Interviewer: The target is UPF0122 protein DW006_06540, from Eubacteriales.

Target sequence: MKDIFKSSLLYDFYGELLTNHQKEIYEDFILNDLSLGEIAEERGISRQGVHDLVKRCDKTLNGYEEKLHLLERFSKTKEDVEKICQLADSGDKNNIHEIKTIAQEILDNY

Starting binder: SRIMDMLGKIGFTIYSAEKSRDEEEREILLLLADRMIRRLMEDPDASPEVRRMLRRLQAFVDEMQRELRRRR

Co-folded model of the target and the binder:
Amino acid sequence: MKDIFKSSLLYDFYGELLTNHQKEIYEDFILNDLSLGEIAEERGISRQGVHDLVKRCDKTLNGYEEKLHLLERFSKTKEDVEKICQLADSGDKNNIHEIKTIAQEILDNY
Amino acid sequence: SRIMDMLGKIGFTIYSAEKSRDEEEREILLLLADRMIRRLMEDPDASPEVRRMLRRLQAFVDEMQRELRRRR
Repeated sequence: MKDIFKSSLLYDFYGELLTNHQKEIYEDFILNDLSLGEIAEERGISRQGVHDLVKRCDKTLNGYEEKLHLLERFSKTKEDVEKICQLADSGDKNNIHEIKTIAQEILDNY
Repeated sequence: SRIMDMLGKIGFTIYSAEKSRDEEEREILLLLADRMIRRLMEDPDASPEVRRMLRRLQAFVDEMQRELRRRR
């Protein structure tokens, strides 16, 4: 079973590299939670056609991520910034060194 | 918010393009950023302020694309 959450994140980054037809059907499936049958009925194509298109979109999106790693890098950076904010919000001045360490890791990982 | 989240992803994509040392990757990332900006510009939930930010990001992307083309 596909990880719908991960697919949605991949689509947020790479979805605009798909054709308009692919985007419409993939959005129906991933973002609007329509079944393959519902999409097939609404779009006037076979259920197998929808399934094959969704699989091709999945392969394309994952292919870009394997080359570019945008989702991975964005997710790591976001986690690091969130940790910095949490450490800063604590008001504990002992956290200053850890905050600097995380900030340096963000800068170094590009 | 959904709009602000997408703005962040657009910004990160542009930043990634700026730091990439691979011209093919830069070209793909700039194409992606351009399309993401255009898509969000058409979103009915995008406020005029958001649209102004998108136009500025588009100008930055356009300049980077022009620079990449000059090197070819």

All structures and binding outcomes discussed here are computed, not measured.

What happens when the binder has tyrosine in place of Ser16, arginine in place of Lys19 and aspartate in place of Glu25?

Designer: Predicted affinity rises, and this mutant becomes the parent sequence. On binder helix 1, Ser16 only grazes target Leu70 and Arg73. The larger tyrosine rests against both and hydrogen-bonds to target Arg73 and the Leu68 backbone. Arg19 reaches target Tyr110, and Asp25, on helix 2, gains a salt bridge to target Lys67. Any of the three could contribute.

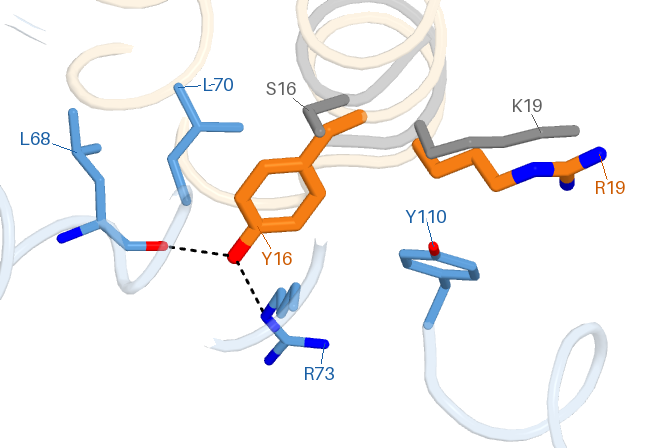
Tyrosine in place of Ser16 and arginine in place of Lys19 (old side chains gray, new orange), with target Leu68, Leu70, Arg73 and Tyr110 (blue). These views use one predicted model apiece and draw its polar contacts as dashes; some don't hold up in repeat predictions, and the text doesn't count them.

Interviewer: What about alanine in place of Gly8, glutamate in place of Asp25 and arginine in place of Met53?

Designer: That is a poorer predicted binder, so the parent sequence stays. Ala8 meets target Phe74, and binder position 53, on helix 3, makes no lasting contact either way. The longer Glu25 loses the salt bridge to target Lys67, which may be part of the cost.

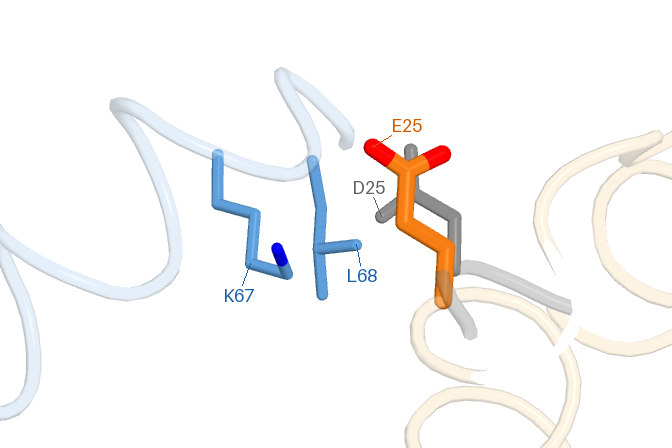
Glutamate in place of Asp25, with target Lys67 and Leu68.

Interviewer: And phenylalanine in place of Thr13, lysine in place of Tyr16 and tyrosine in place of Arg39?

Designer: Predicted affinity falls. The new phenylalanine meets target Phe13 and Leu70, but Lys16 puts a positive charge beside target Arg73, and Tyr39 gives up the salt bridge to target Glu16. Those charge changes plausibly outweigh the added packing.

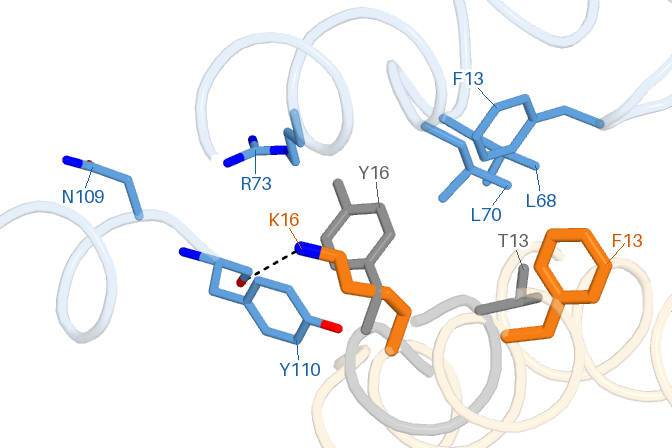
Lysine in place of Tyr16 and phenylalanine in place of Thr13, with target Phe13, Leu70 and Arg73.

Interviewer: How about aspartate in place of Glu24 and valine in place of Leu32?

Designer: Predicted affinity is essentially unchanged, and neither is kept. Asp24 loses the salt bridge to target Lys67. Val32 lets go of target Phe13 but still touches Tyr14 and Leu17, so a smaller hydrophobic side chain seems tolerable.

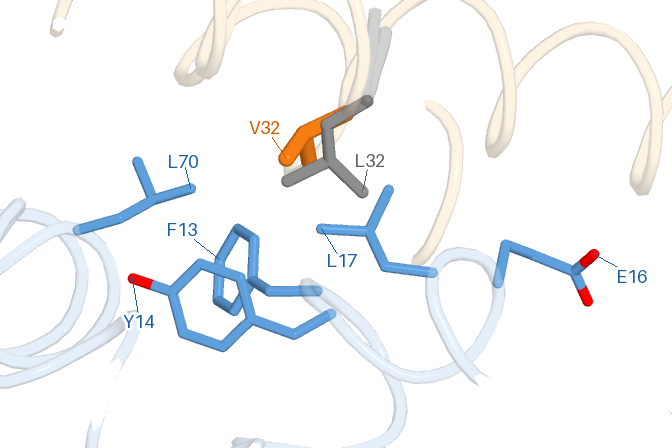
Valine in place of Leu32, with target Phe13, Tyr14 and Leu17.

Interviewer: Tyrosine in place of Phe12, arginine in place of Tyr15 and glutamate in place of Asp25?

Designer: The combination is computed to be unfavorable. Tyr12 keeps most of phenylalanine's neighbors but loses target Thr77, and its hydroxyl may suit this largely nonpolar patch poorly. Arg15 still meets target Tyr110, while Glu25 again forfeits the salt bridge to target Lys67.

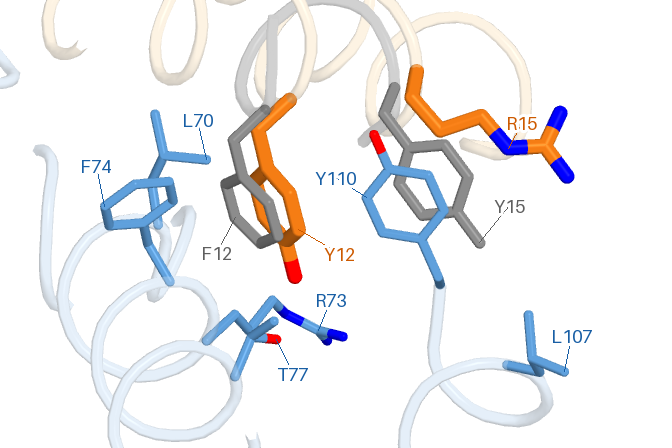
Tyrosine in place of Phe12 and arginine in place of Tyr15, with target Phe74, Thr77 and Tyr110.

Interviewer: What comes of leucine in place of Thr13, tyrosine in place of Glu24 and alanine in place of Leu32?

Designer: Predicted affinity falls sharply. No reliable bound arrangement emerges, so the new contacts are unknown. In the parent sequence, Leu32 covers target Phe13, Tyr14 and Leu17, and alanine may be too small for that job.

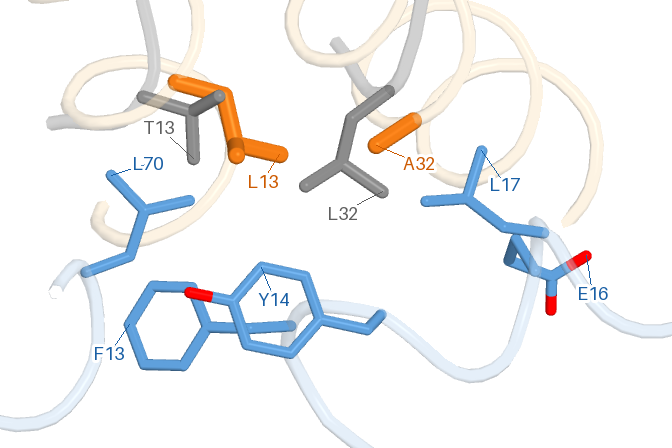
Alanine in place of Leu32 and leucine in place of Thr13, with target Phe13, Tyr14 and Leu17.

Interviewer: And serine in place of Tyr16, aspartate in place of Glu24 and histidine in place of Arg39?

Designer: This is computed to be about neutral, and the parent sequence stays. Tyrosine's hydrogen bonds disappear, as do the salt bridges from binder positions 24 and 39, though His39 still touches target Glu16. These polar contacts seem to matter less than their appearance suggests.

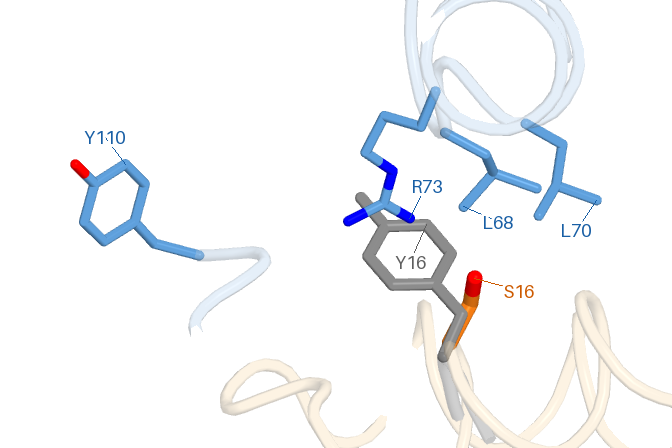
Serine in place of Tyr16, with target Leu68, Leu70 and Arg73.

Interviewer: Tyrosine in place of Glu24, isoleucine in place of Leu32 and asparagine in place of Arg35?

Designer: The mutant is a poorer predicted binder. Ile32 misses target Phe13, the shorter Asn35 loses arginine's hydrogen bond to the target's Glu16 backbone, and the salt bridges to target Lys67 vanish. The losses run along helix 2, so no single substitution takes the blame.

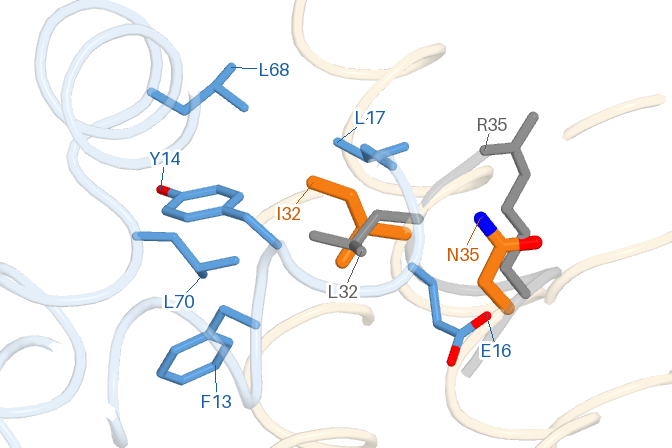
Isoleucine in place of Leu32 and asparagine in place of Arg35, with target Phe13, Glu16 and Leu17.

Interviewer: What about tryptophan in place of Asp5 and serine in place of Gly8?

Designer: The pair is computed to be favorable and enters the parent sequence. Asp5 has no lasting contact, whereas tryptophan lies against target Phe13, Phe74 and Lys78 and hydrogen-bonds to target Asp12. A broad ring with a hydrogen-bond donor seems suited to this mixed surface. Ser8 also meets target Phe74 more fully than glycine and may share the credit.

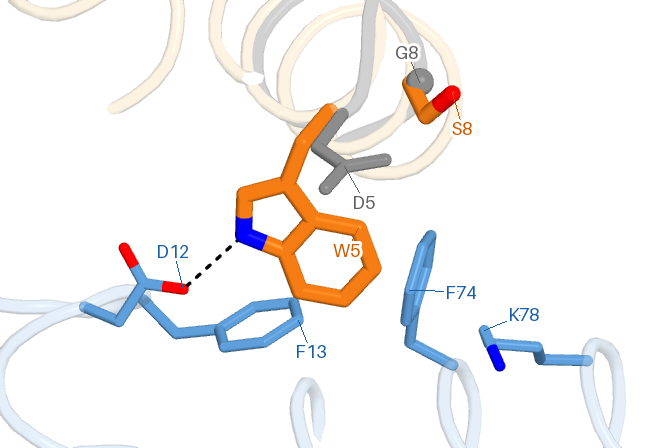
Tryptophan in place of Asp5 and serine in place of Gly8, with target Asp12, Phe13, Phe74 and Lys78.

Interviewer: Leucine in place of Phe12, alanine in place of Tyr16 and serine in place of Leu31?

Designer: Predicted affinity falls. Leu12 loses target Leu70 and Arg73, Ala16 cannot make tyrosine's hydrogen bonds, and Ser31 hardly reaches target Leu17. All three side chains shrink, probably leaving less surface buried.

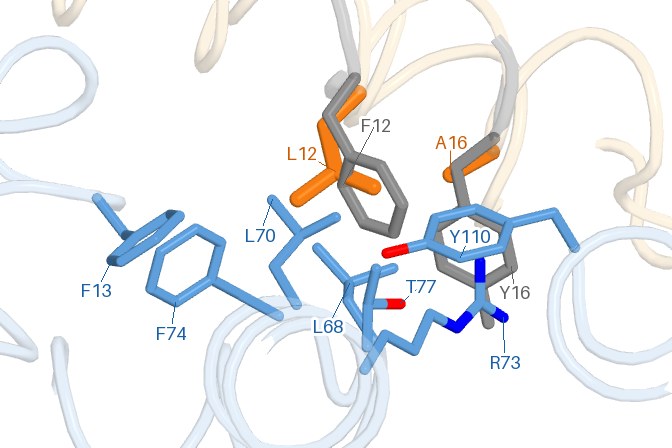
Leucine in place of Phe12 and alanine in place of Tyr16, with target Leu70, Arg73 and Phe74.

Interviewer: How do lysine in place of Asp25 and isoleucine in place of Leu29 fare?

Designer: They give a poorer predicted binder. Lys25 hydrogen-bonds to the backbone of target Lys67, but the reversed charge removes the salt bridge. Ile29 keeps target Leu68 and loses Leu70, perhaps because it branches closer to the backbone.

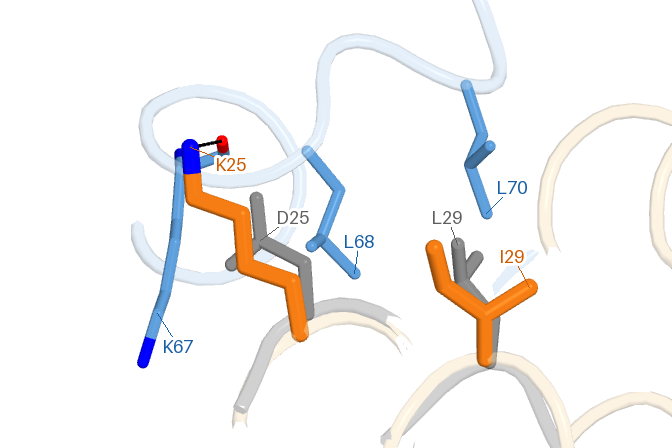
Lysine in place of Asp25 and isoleucine in place of Leu29, with target Lys67, Leu68 and Leu70.

Interviewer: Methionine in place of Arg19, leucine in place of Ile28 and arginine in place of Leu32?

Designer: That is computed to be strongly unfavorable, with no trustworthy model of the complex. A charge where Leu32 meets target Tyr14 and Leu17 is a likely problem. The other substitutions could also disturb Arg19's hold on target Tyr110 and Ile28's fit against target Tyr64, Lys67 and Leu68.

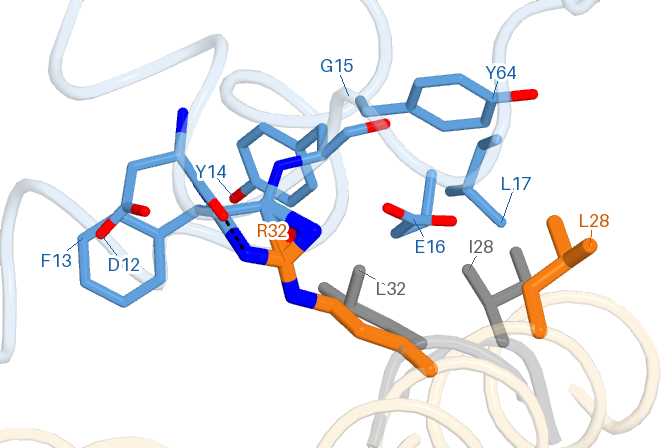
Arginine in place of Leu32 and leucine in place of Ile28, with target Tyr14, Leu17 and Tyr64.

Interviewer: And isoleucine in place of Thr13, lysine in place of Glu24 and phenylalanine in place of Leu32?

Designer: Predicted affinity falls steeply. Phe32 touches more of the target than leucine, adding Phe13 and Leu70, but binder Trp5 loses target Phe13 and its hydrogen bond to Asp12. Lys24 drops the salt bridge to target Lys67, and Ile13 finds no steady partner. The bulky ring may shift the binder, though that is uncertain.

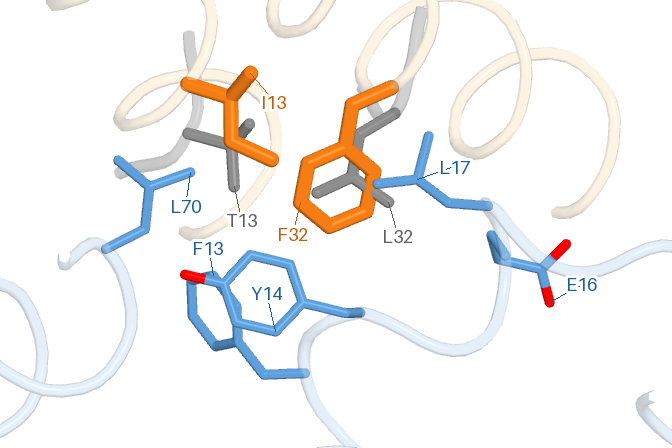
Phenylalanine in place of Leu32 and isoleucine in place of Thr13, with target Phe13, Leu17 and Leu70.

Interviewer: Arginine in place of Phe12, arginine in place of Leu29 and isoleucine in place of Arg39?

Designer: This is a far poorer predicted binder, and its placement is uncertain. In the parent sequence, Phe12 and Leu29 both lean on target Leu70, so the arginines would probably bring charge into a hydrophobic patch. Isoleucine also cannot form a salt bridge with target Glu16.

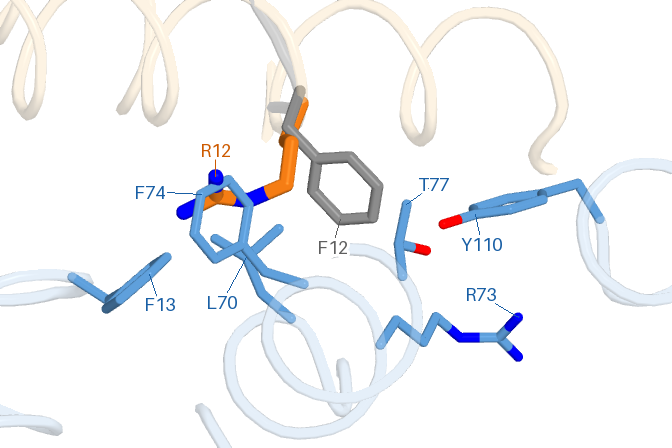
Arginine in place of Phe12, overlaid on the pose of the parent sequence, with target Leu70, Arg73 and Phe74.

Interviewer: What about tyrosine in place of Arg19, aspartate in place of Glu24 and alanine in place of Leu32?

Designer: Predicted affinity falls a long way, leaving no dependable structure to inspect. Binder Asp24 appears in two neutral mutants, so suspicion rests on alanine being too small to cover target Tyr14 and Leu17, or on losing Arg19's hydrogen bond to the target's Tyr110 backbone.

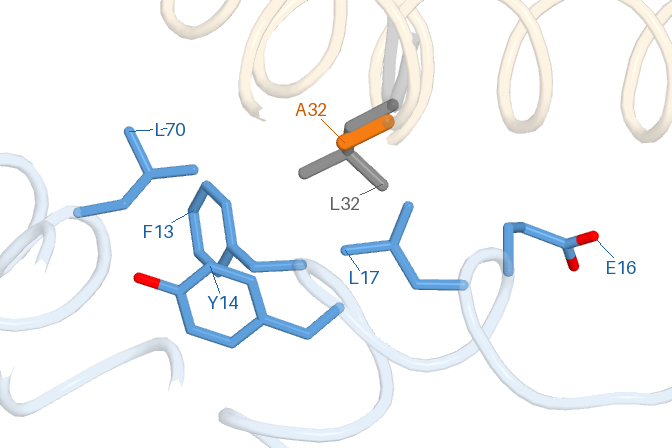
Alanine in place of Leu32, with target Phe13, Tyr14 and Leu17.

Interviewer: Asparagine in place of Lys9, isoleucine in place of Leu32 and glutamate in place of Arg39?

Designer: Together they are computed to be highly unfavorable. Asn9 loses lysine's contacts with target Asp12, and Glu39 turns a salt bridge with target Glu16 into a meeting of like charges. Ile32 keeps leucine's neighbors, so repulsion is a plausible cause, although the altered shape may also matter.

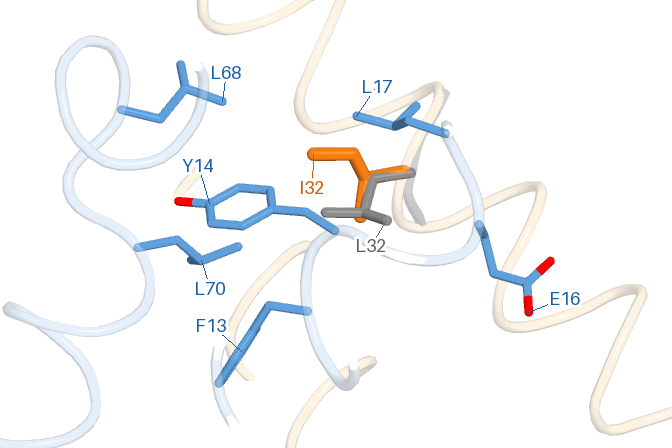
Isoleucine in place of Leu32, with target Tyr14, Glu16 and Leu17.

Interviewer: And isoleucine in place of Lys9, serine in place of Tyr16 and histidine in place of Arg39?

Designer: The mutant is a better predicted binder, and all three are kept. Ile9 gives up lysine's polar bonds but still rests on target Asp12 and Phe13, while binder Arg2 takes over the salt bridge to Asp12. Binder Trp5 trades target Phe13 for Leu9. Ser16 sheds tyrosine's hydrogen bonds, and His39 touches target Glu16 without arginine's salt bridge or its like-charge approach to target Lys23. Ser16 and His39 both appear in an earlier neutral mutant, which points toward the nonpolar Ile9 without isolating it.

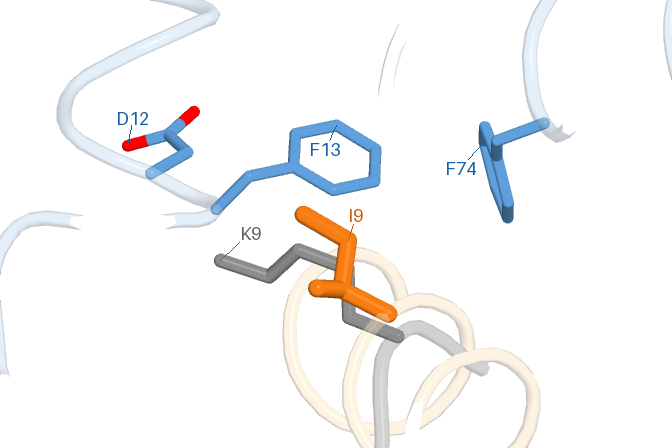
Isoleucine in place of Lys9, with target Asp12, Phe13 and Phe74.

Interviewer: Which design is best overall?

Designer: That last mutant, a far better predicted binder than the start, with a confidently modelled interface. It carries Trp5, Ser8, Ile9, Arg19, Asp25 and His39, and position 16 is back to serine.

Final binder: SRIMWMLSIIGFTIYSAERSRDEEDREILLLLADRMIRHLMEDPDASPEVRRMLRRLQAFVDEMQRELRRRR

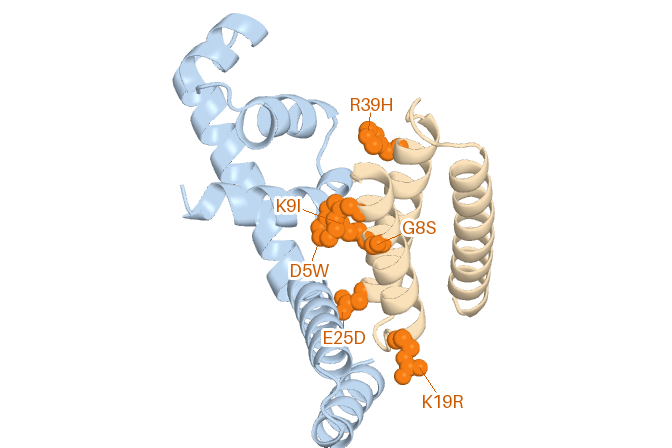
The whole final complex, with the target pale blue, the binder pale orange and side chains that differ from the start as orange spheres.

Interviewer: So what does this target want from a binder?

Designer: The predictions favor a hydrophobic face spanning two helices. On helix 1, that means aromatic Phe12 against target Leu70, Arg73, Phe74 and Tyr110, with large Trp5, small Ser8 and nonpolar Ile9 covering the area around target Phe13 and Phe74. On helix 2, Leu29 meets target Leu68 and Leu70, while Leu31 and Leu32 cover target Leu17. Binder position 32 seems to need a medium aliphatic side chain: valine is tolerated, while isoleucine appears only in poorer mutants, and alanine, phenylalanine and arginine only in far poorer ones.

Around the edge, the predictions favor Asp25 beside target Lys67, and Arg19 and Arg35 reaching the target backbone at Tyr110 and Glu16. Binder positions 16 and 24 look more forgiving. The predictions argue against charge at binder positions 12, 29 and 32, and against like charges facing target Glu16, Lys67 or Arg73. Since every mutant combines substitutions, each of these preferences remains an inference.